Researcher: What surface of the target does the binder cover?

Modeller: A stretch of strands, with neighbouring loops and helices, on a Streptosporangiales protein of the polyketide cyclase / dehydrase and lipid transport family. All structures and binding effects here are computed, not measured.

Researcher: The target sequence is: MSGMRFSFRSQRLPASVRTALATEPGERVLTHARSGEDGYVVATDQALFLPDGTRLPWHLVDKASWDEEGLTIVPTRGASHRVPAAEPGRLPEVVRERVMHSIVVSKYVTLEERGGGVRIVARRRPGTSELLWEFAFDPGMDPDDPGLRALAEQALEGMRRTMGV

The starting minibinder, of 79 residues, is: MSLEEIKEAIRKVYFQIFPLKGGEIKVRLTIGDGDDSVPADIYMNDPSKDPESVRRKLIENIDEIARELRRYMEARRRQ

In silico complex, binder last:
Amino acid sequence: MSGMRFSFRSQRLPASVRTALATEPGERVLTHARSGEDGYVVATDQALFLPDGTRLPWHLVDKASWDEEGLTIVPTRGASHRVPAAEPGRLPEVVRERVMHSIVVSKYVTLEERGGGVRIVARRRPGTSELLWEFAFDPGMDPDDPGLRALAEQALEGMRRTMGV
Amino acid sequence: MSLEEIKEAIRKVYFQIFPLKGGEIKVRLTIGDGDDSVPADIYMNDPSKDPESVRRKLIENIDEIARELRRYMEARRRQ
């Protein structure tokens, strides 16, 4: 006898919004949240859809954070997205789980010639065997330096040989 | 969702706290996926309004909460 009361809300994604999502065959909606007055953020088993219609497959999302007004999404490449979502529901849980599950390799390799290192990350495109490989160099290194890139690619090649991939 | 799946979801659920009158709060959360999801408001007494206190109460009452959510899910499916 907890003294708790329960009330259940209707929170269906409008059919027009669902139909307009550029989903892949077999893609399932997991959760959604209202964004601003008329928008929605929609998470599927393959991607995050932003209110402006942008589709971010989970392997292209580096991280996300929440505050009381909404979420900030940092893609693996390009500018961050700031999206209002005052009542996010399950969205933070789903986003965190899907981003974490997209990472299949994350390994730091020292580049002794350069006094630092590189984190080599592989993220799996949802529903496929396709991998996106990225290098995250230590602060102060120029990621556009052809020599740094060559060293990172050598490290990746050695890594693949060891893993048999 | 089975009762055990609902309980596991409750253990990790994100929730919001809305203060009400007299030390009562409304705890807003959502369990489940897509069209099967249950967006629920749980009214409880917690003058602290502290998320850790609320999580403890959710865990302490997890059986009752899970049964109520499942009862709602089952009633909705019969429509």
């Amino acid at each position: 006898m907890s003294g708790m009361r329960f009330s259940f809300r209707s929170q269906r994604l409008p059919a027009s919004v669902r139909t307009a999502l550029a989903t892949e065959p077999g893609e399932r909606v997991l959760t959604h949240a209202r964004s601003g007055e008329d928008g929605y953020v929609v998470a599927t088993d393959q991607a995050l859809f932003l209110p402006d219609g942008t589709r971010l497959p989970w392997h292209l999302v580096d991280k996300a954070s929440w505050d009381e007004e909404g979420l900030t999404i940092v893609p693996t490449r390009g500018a961050s997205h700031r999206v209002p979502a005052a009542e996010p529901g399950r969205l933070p849980e789903v986003v965190r789980e899907r981003v974490m599950h997209s990472i299949v390799v994350s390994k730091y390799v020292t580049l002794e010639e350069r006094g630092g290192g590189v984190r080599i990350v592989a993220r799996r495109r949802p529903g496929t065997s396709e991998l996106l490989w990225e290098f995250a160099f230590d602060p102060g290194m120029d990621p556009d330096d052809p020599g740094l890139r060559a060293l990172a690619e050598q490290a990746l090649e050695g890594m693949r040989r060891t893993m048999g991939v | 969702m089975s009762l055990e799946e609902i309980k596991e979801a409750i253990r990790k659920v994100y929730f919001q706290i809305f203060p009400l009158k007299g030390g009562e709060i409304k705890v807003r959360l959502t369990i489940g996926d897509g069209d099967d999801s249950v967006p629920a408001d749980i009214y409880m007494n917690d003058p602290s309004k502290d998320p850790e206190s609320v999580r403890r109460k959710l865990i302490e009452n997890i059986d009752e909460i899970a049964r109520e959510l499942r009862r709602y899910m089952e009633a909705r499916r019969r429509q």

Does the binder swap P39Y leave binding intact?

Modeller: Yes, and predicted binding improves greatly. The start has no reliable pose, whereas Y39, in the binder's third strand, pairs its backbone with target R9. It lies against target R9, Q11 and G89 and hydrogen-bonds to the backbone of target E87. Proline lacks the amide hydrogen for strand pairing, so both backbone and ring probably help. This candidate becomes the reference, on which swaps are made and judged.

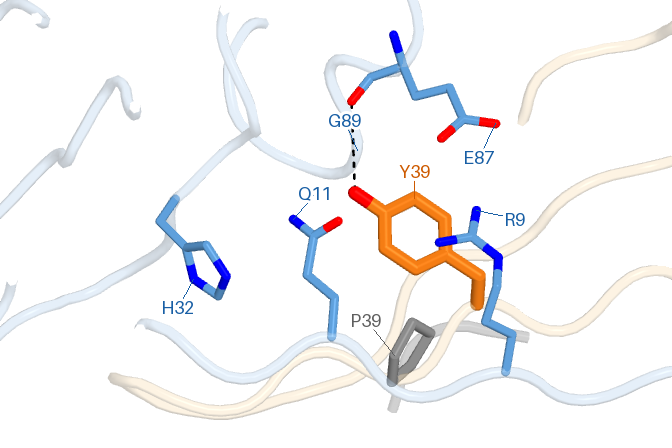
P39Y beside target R9, Q11, E87 and G89, with the old side chain gray, the new one orange and target residues blue. Only one of the repeated predictions is pictured each time, with dashes for its possible hydrogen bonds; some don't hold up in repeat predictions, and the text doesn't count them.

Researcher: What would you expect E64L to do?

Modeller: Probably weaken binding severely. E64, in the binder's second helix, hydrogen-bonds to target S2 and rests on target F6. With leucine, no dependable pose emerges, suggesting that a greasy side chain cannot replace the polar one.

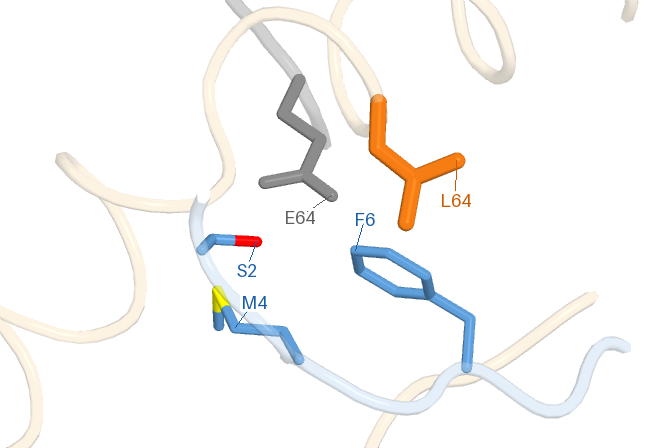
E64L laid onto the reference pose, near target S2, M4 and F6.

Researcher: My colleague thinks S37T binds more poorly than the reference. Is that true?

Modeller: No, predicted binding is comparable. Either residue in the third strand pairs with the backbone of target Q11. Binder D36 gains contact with target R12, while binder G32 loses its hydrogen bond to target R90, and binder Y39 its bond to target E87 and contact with G89. The swap is not kept.

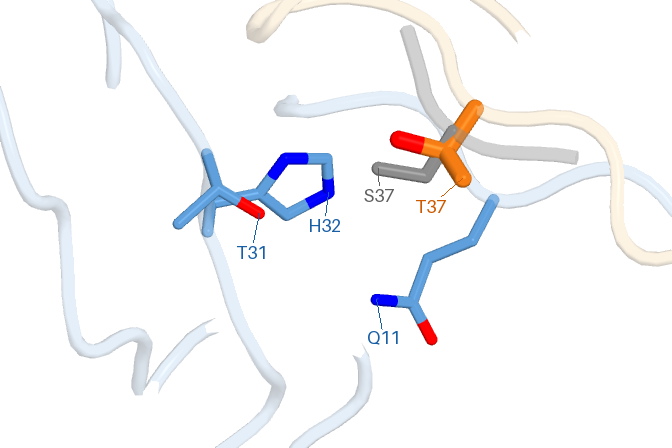
S37T with target Q11, T31 and H32.

Researcher: Should I prioritize I42V?

Modeller: No, predicted binding falls. Valine still meets target M4 and F6 from the third strand, but binder Y39 stops packing against target Q11. Being a carbon smaller, valine may fill this hydrophobic patch less well.

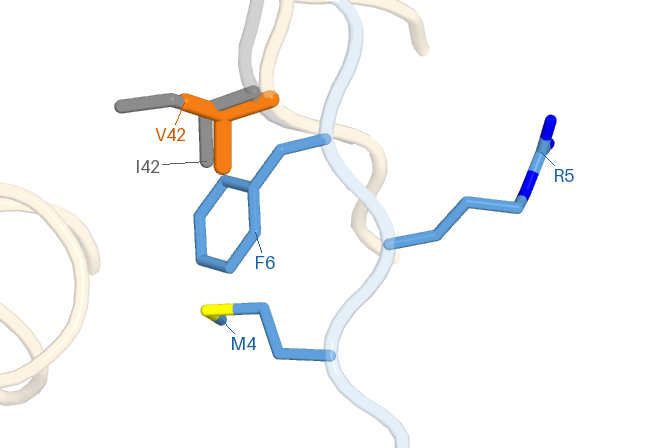
I42V with target M4, R5 and F6.

Researcher: Does the binder do better with Q16M?

Modeller: No, it is predicted to bind worse. Q16, in the first strand, leans on target P88, while methionine finds no lasting contact. Extra hydrophobicity apparently offers nothing beside this target loop.

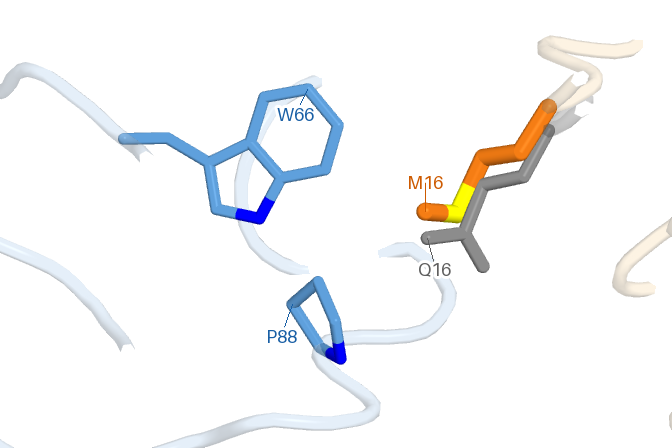
Q16M with target W66 and P88.

Researcher: How would you sort R28E: stronger, weaker or no change?

Modeller: Weaker, as modelled. R28, in the second strand, forms a salt bridge with target E87 despite lying near the positive target R9. Glutamate holds on to neither, though binder V38 gains contact with target F8. The bridge seems to outweigh the repulsion.

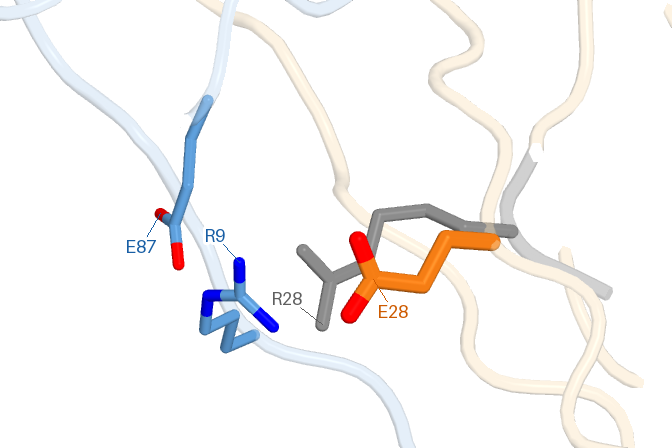
R28E with target R9 and E87.

Researcher: Is binding preserved with E64S?

Modeller: No, predicted binding is impaired. Serine only grazes target M1 and F6, giving up glutamate's hydrogen bond to target S2 and its packing against F6. Taken with leucine, this suggests the position needs both reach and polarity.

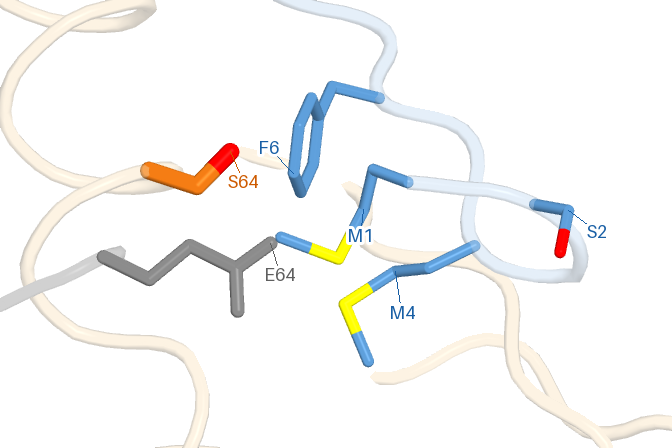
E64S with target M1, S2, M4 and F6.

Researcher: What effect, if any, do you expect from R76K?

Modeller: Stronger binding is predicted. R76, in the second helix, touches and hydrogen-bonds to target S10 but sits near the like charge of target R12. Lysine merely brushes S10, so relief of repulsion may repay the lost bond. This candidate becomes the reference.

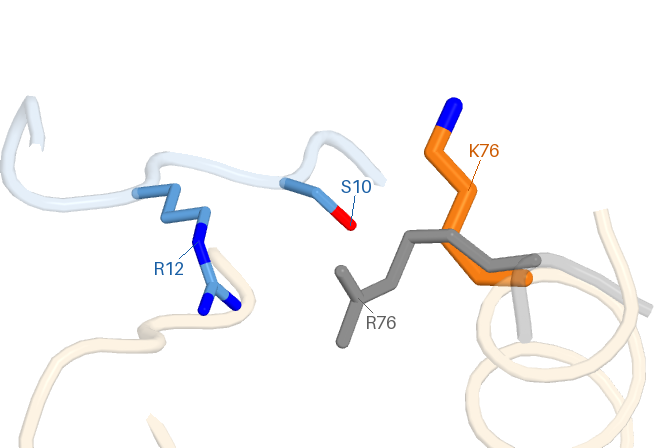
R76K with target S10 and R12.

Researcher: Is my colleague correct that D35N weakens binding?

Modeller: No, computed binding is about the same. This loop residue keeps its backbone bond to target L13 but loses its salt bridge to target R18, while binder V38 gains contact with target F8. That bridge appears dispensable. The reference stays.

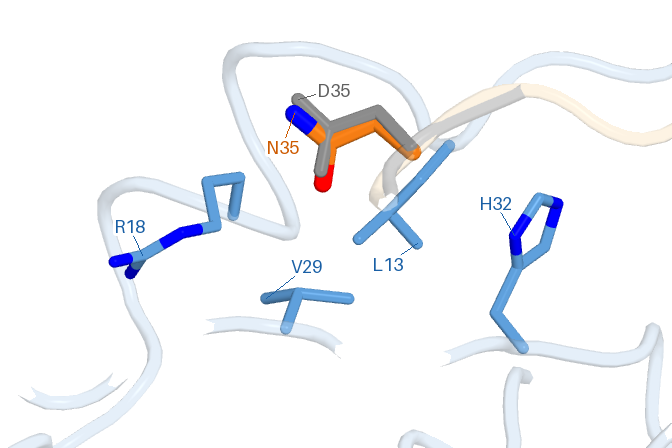
D35N with target L13, R18, V29 and H32.

Researcher: Does L69V deserve priority?

Modeller: No, expected binding drops. Both side chains reach target F8 from the second helix. Valine is shorter and less comfortable in a helix, which may matter, but the contacts alone show no cause.

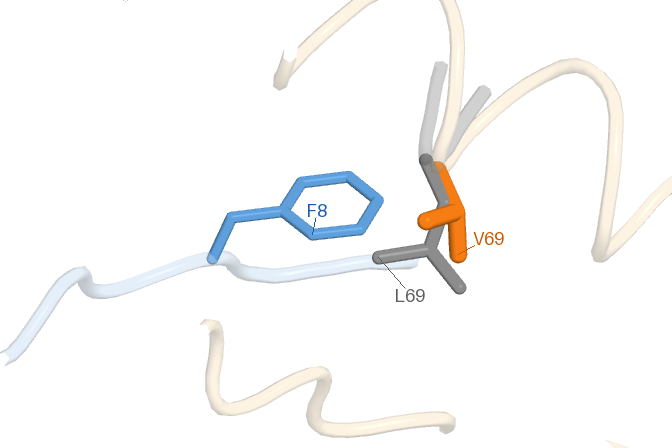
L69V with target F8.

Researcher: Is binding better with V13A?

Modeller: Yes, better in the predictions. Valine and alanine in this binder loop both just skim target E93, so the contacts do not explain the gain. V13A joins P39Y and R76K in the reference.

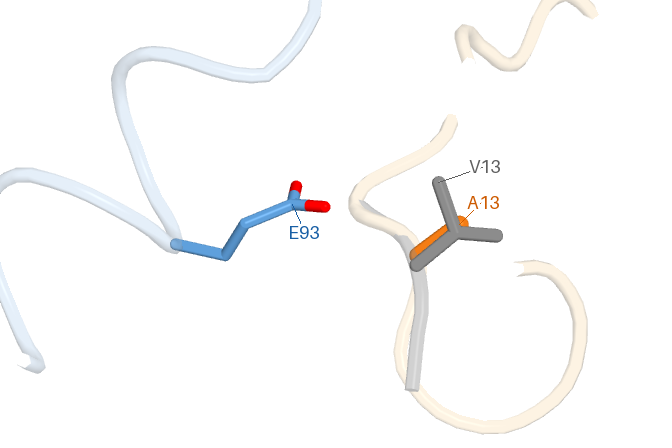
V13A with target E93.

Researcher: On this reference, which bin takes S37T: stronger, weaker or unchanged?

Modeller: Much weaker, by prediction. Backbone pairing with target Q11 persists, and binder G34 gains a hydrogen bond to target H32. However, binder Y14 loses its hold on target P88, P92 and E93. Threonine's branch may shift how the binder sits. A swap that is neutral in one background need not be in another.

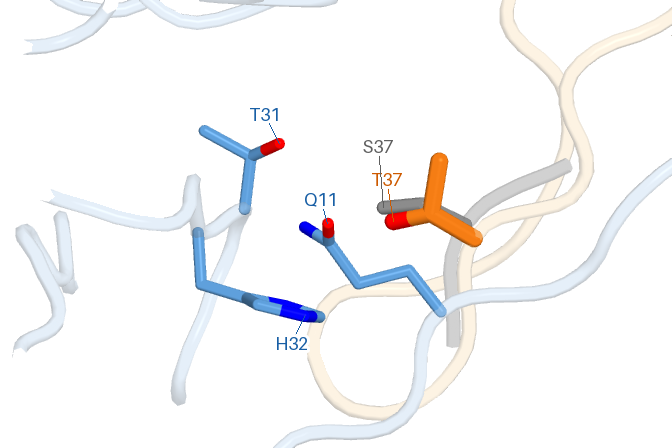
S37T on the current reference, with target Q11, T31 and H32.

Researcher: Does T30R leave binding intact?

Modeller: No, modelled binding suffers badly. T30, in the second strand, fits against target G89 and R90, and the arginine candidate has no trustworthy pose. A long, positive side chain probably crowds that spot and repels target R90.

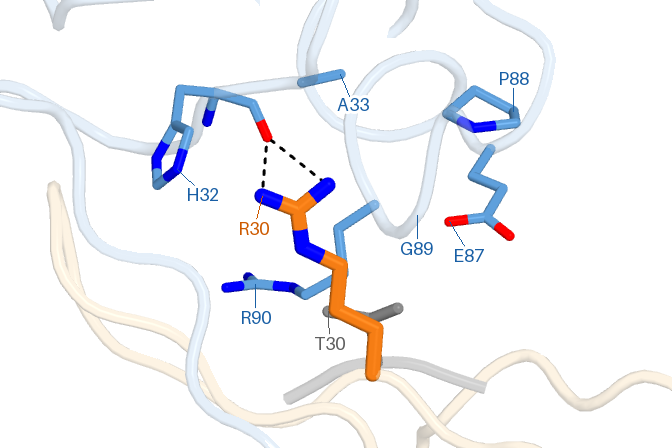
T30R with target H32, E87, G89 and R90.

Researcher: And what would T30V do?

Modeller: Probably weaken binding. Valine has threonine's shape and still meets target G89 and R90. Yet binder Y39 stops packing against target E87, and binder E64 loses a hydrogen bond to the backbone of target M4. Threonine's hydroxyl may help align the wider interface.

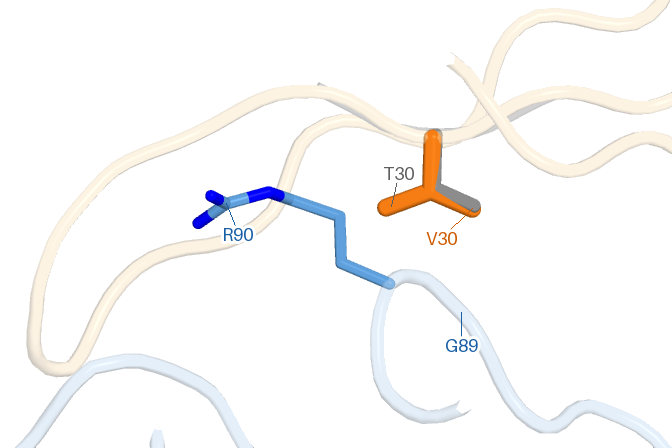
T30V with target G89 and R90.

Researcher: My colleague expects L69W to bind more poorly. Do you agree?

Modeller: Yes, far more poorly in the predictions. Tryptophan still contacts target F8, and binder K76 settles against target S10. But binder Y14 loses its bond to target E93, and binder Y39 its packing against target E87 and G89. The bulk may displace the binder. With valine also worse, leucine looks well sized.

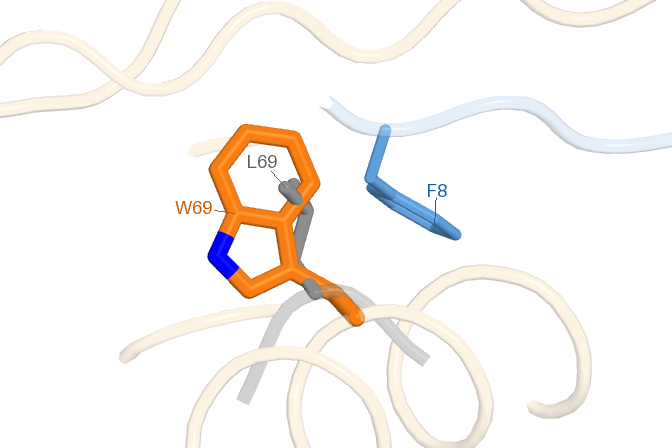
L69W with target F8.

Researcher: Should Y39Q be high among the binders to make?

Modeller: No, computed binding falls. Glutamine keeps the backbone pairing with target R9 and adds a hydrogen bond to it, but loses tyrosine's packing and its bonds to target Q11 and E87. New contacts from binder D33, S37 and V38 to target R90, Q11 and F8, respectively, apparently cannot replace the ring.

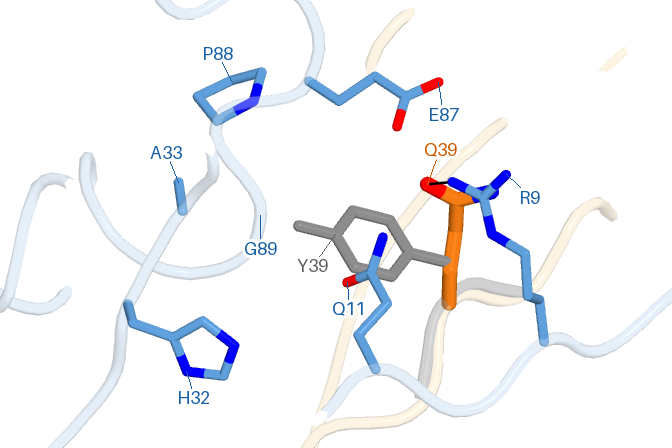
Y39Q with target R9, Q11, E87 and G89.

Researcher: Does Y14K make it bind better?

Modeller: No, much worse as modelled. In its binder loop, Y14 lies against target P88 and P92 and makes a backbone hydrogen bond to target E93. Lysine keeps no stable contact, and binder Q16 and E64 lose their bonds to the backbones of target A86 and M4. Aromatic rings stack well on prolines, which flexible lysine probably cannot imitate.

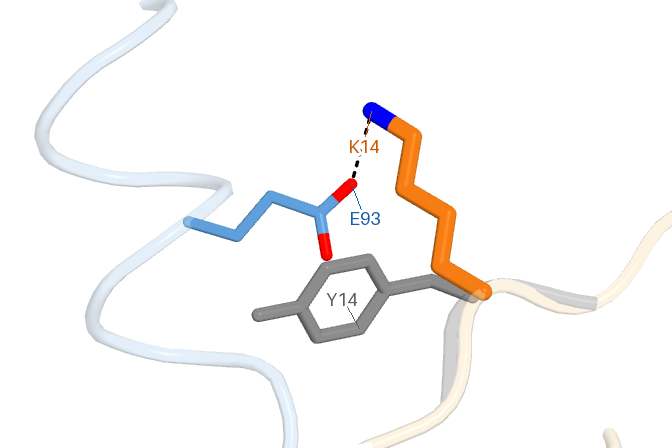
Y14K near target E93, with the old binder laid onto the new pose.

Researcher: Where does S37Q go: stronger, weaker or no change?

Modeller: Far weaker, the predictions say. Glutamine retains the pairing with target Q11 and adds hydrogen bonds to target T31 and H32, the latter also bonded by binder D35. Binder Y14 now packs against target E93 but loses its bond there and its contact with target P88, and binder Q16 loses its bond to target A86. As with threonine on this reference, a larger residue seems to unsettle distant contacts.

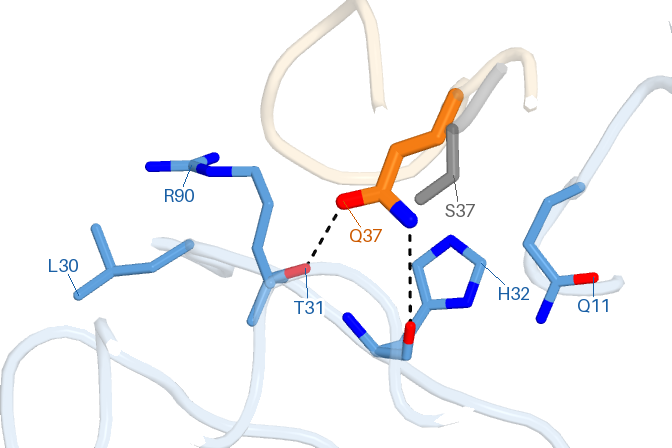
S37Q with target Q11, L30, T31, H32 and R90.

Researcher: Which candidate is best overall?

Modeller: The one carrying P39Y, R76K and V13A, predicted to bind far better than the start, with a confidently modelled interface. Its sequence is: MSLEEIKEAIRKAYFQIFPLKGGEIKVRLTIGDGDDSVYADIYMNDPSKDPESVRRKLIENIDEIARELRRYMEAKRRQ

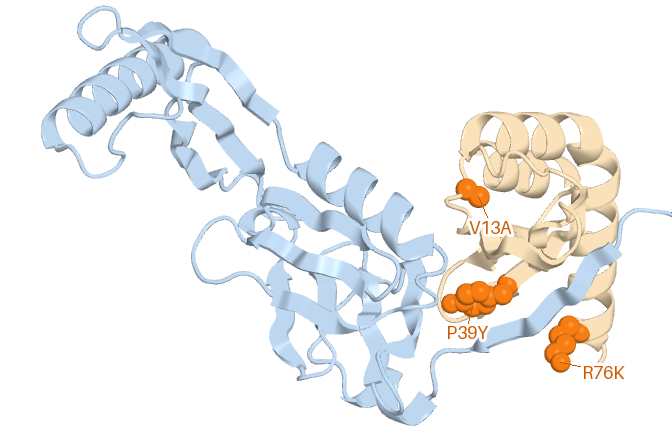
The whole complex, target pale blue and binder pale orange, with binder A13, Y39 and K76 as orange spheres.

Researcher: So what does this target want from a binder?

Modeller: The predictions favor a binder strand paired along target R5, S7, R9 and Q11, with tyrosine at binder position 39 and a small serine at 37. Target M4, F6 and F8 are best covered by binder I42 and L69 alongside the long, polar E64. Around target E87 to E93, they favor the binder's aromatic Y14, polar Q16, positive R28 and compact T30. Alanine at binder 13 and lysine at 76 are preferred, though they hardly touch the target.

They disfavor proline at binder 39, extra bulk at 30, 37 or 69, shorter side chains at 42, 64 or 69, lysine at 14, hydrophobic replacements at 16 or 64, and charge reversal at 28. Added hydrogen bonds seem a poor trade when binder Y14 or Y39 loses its seat.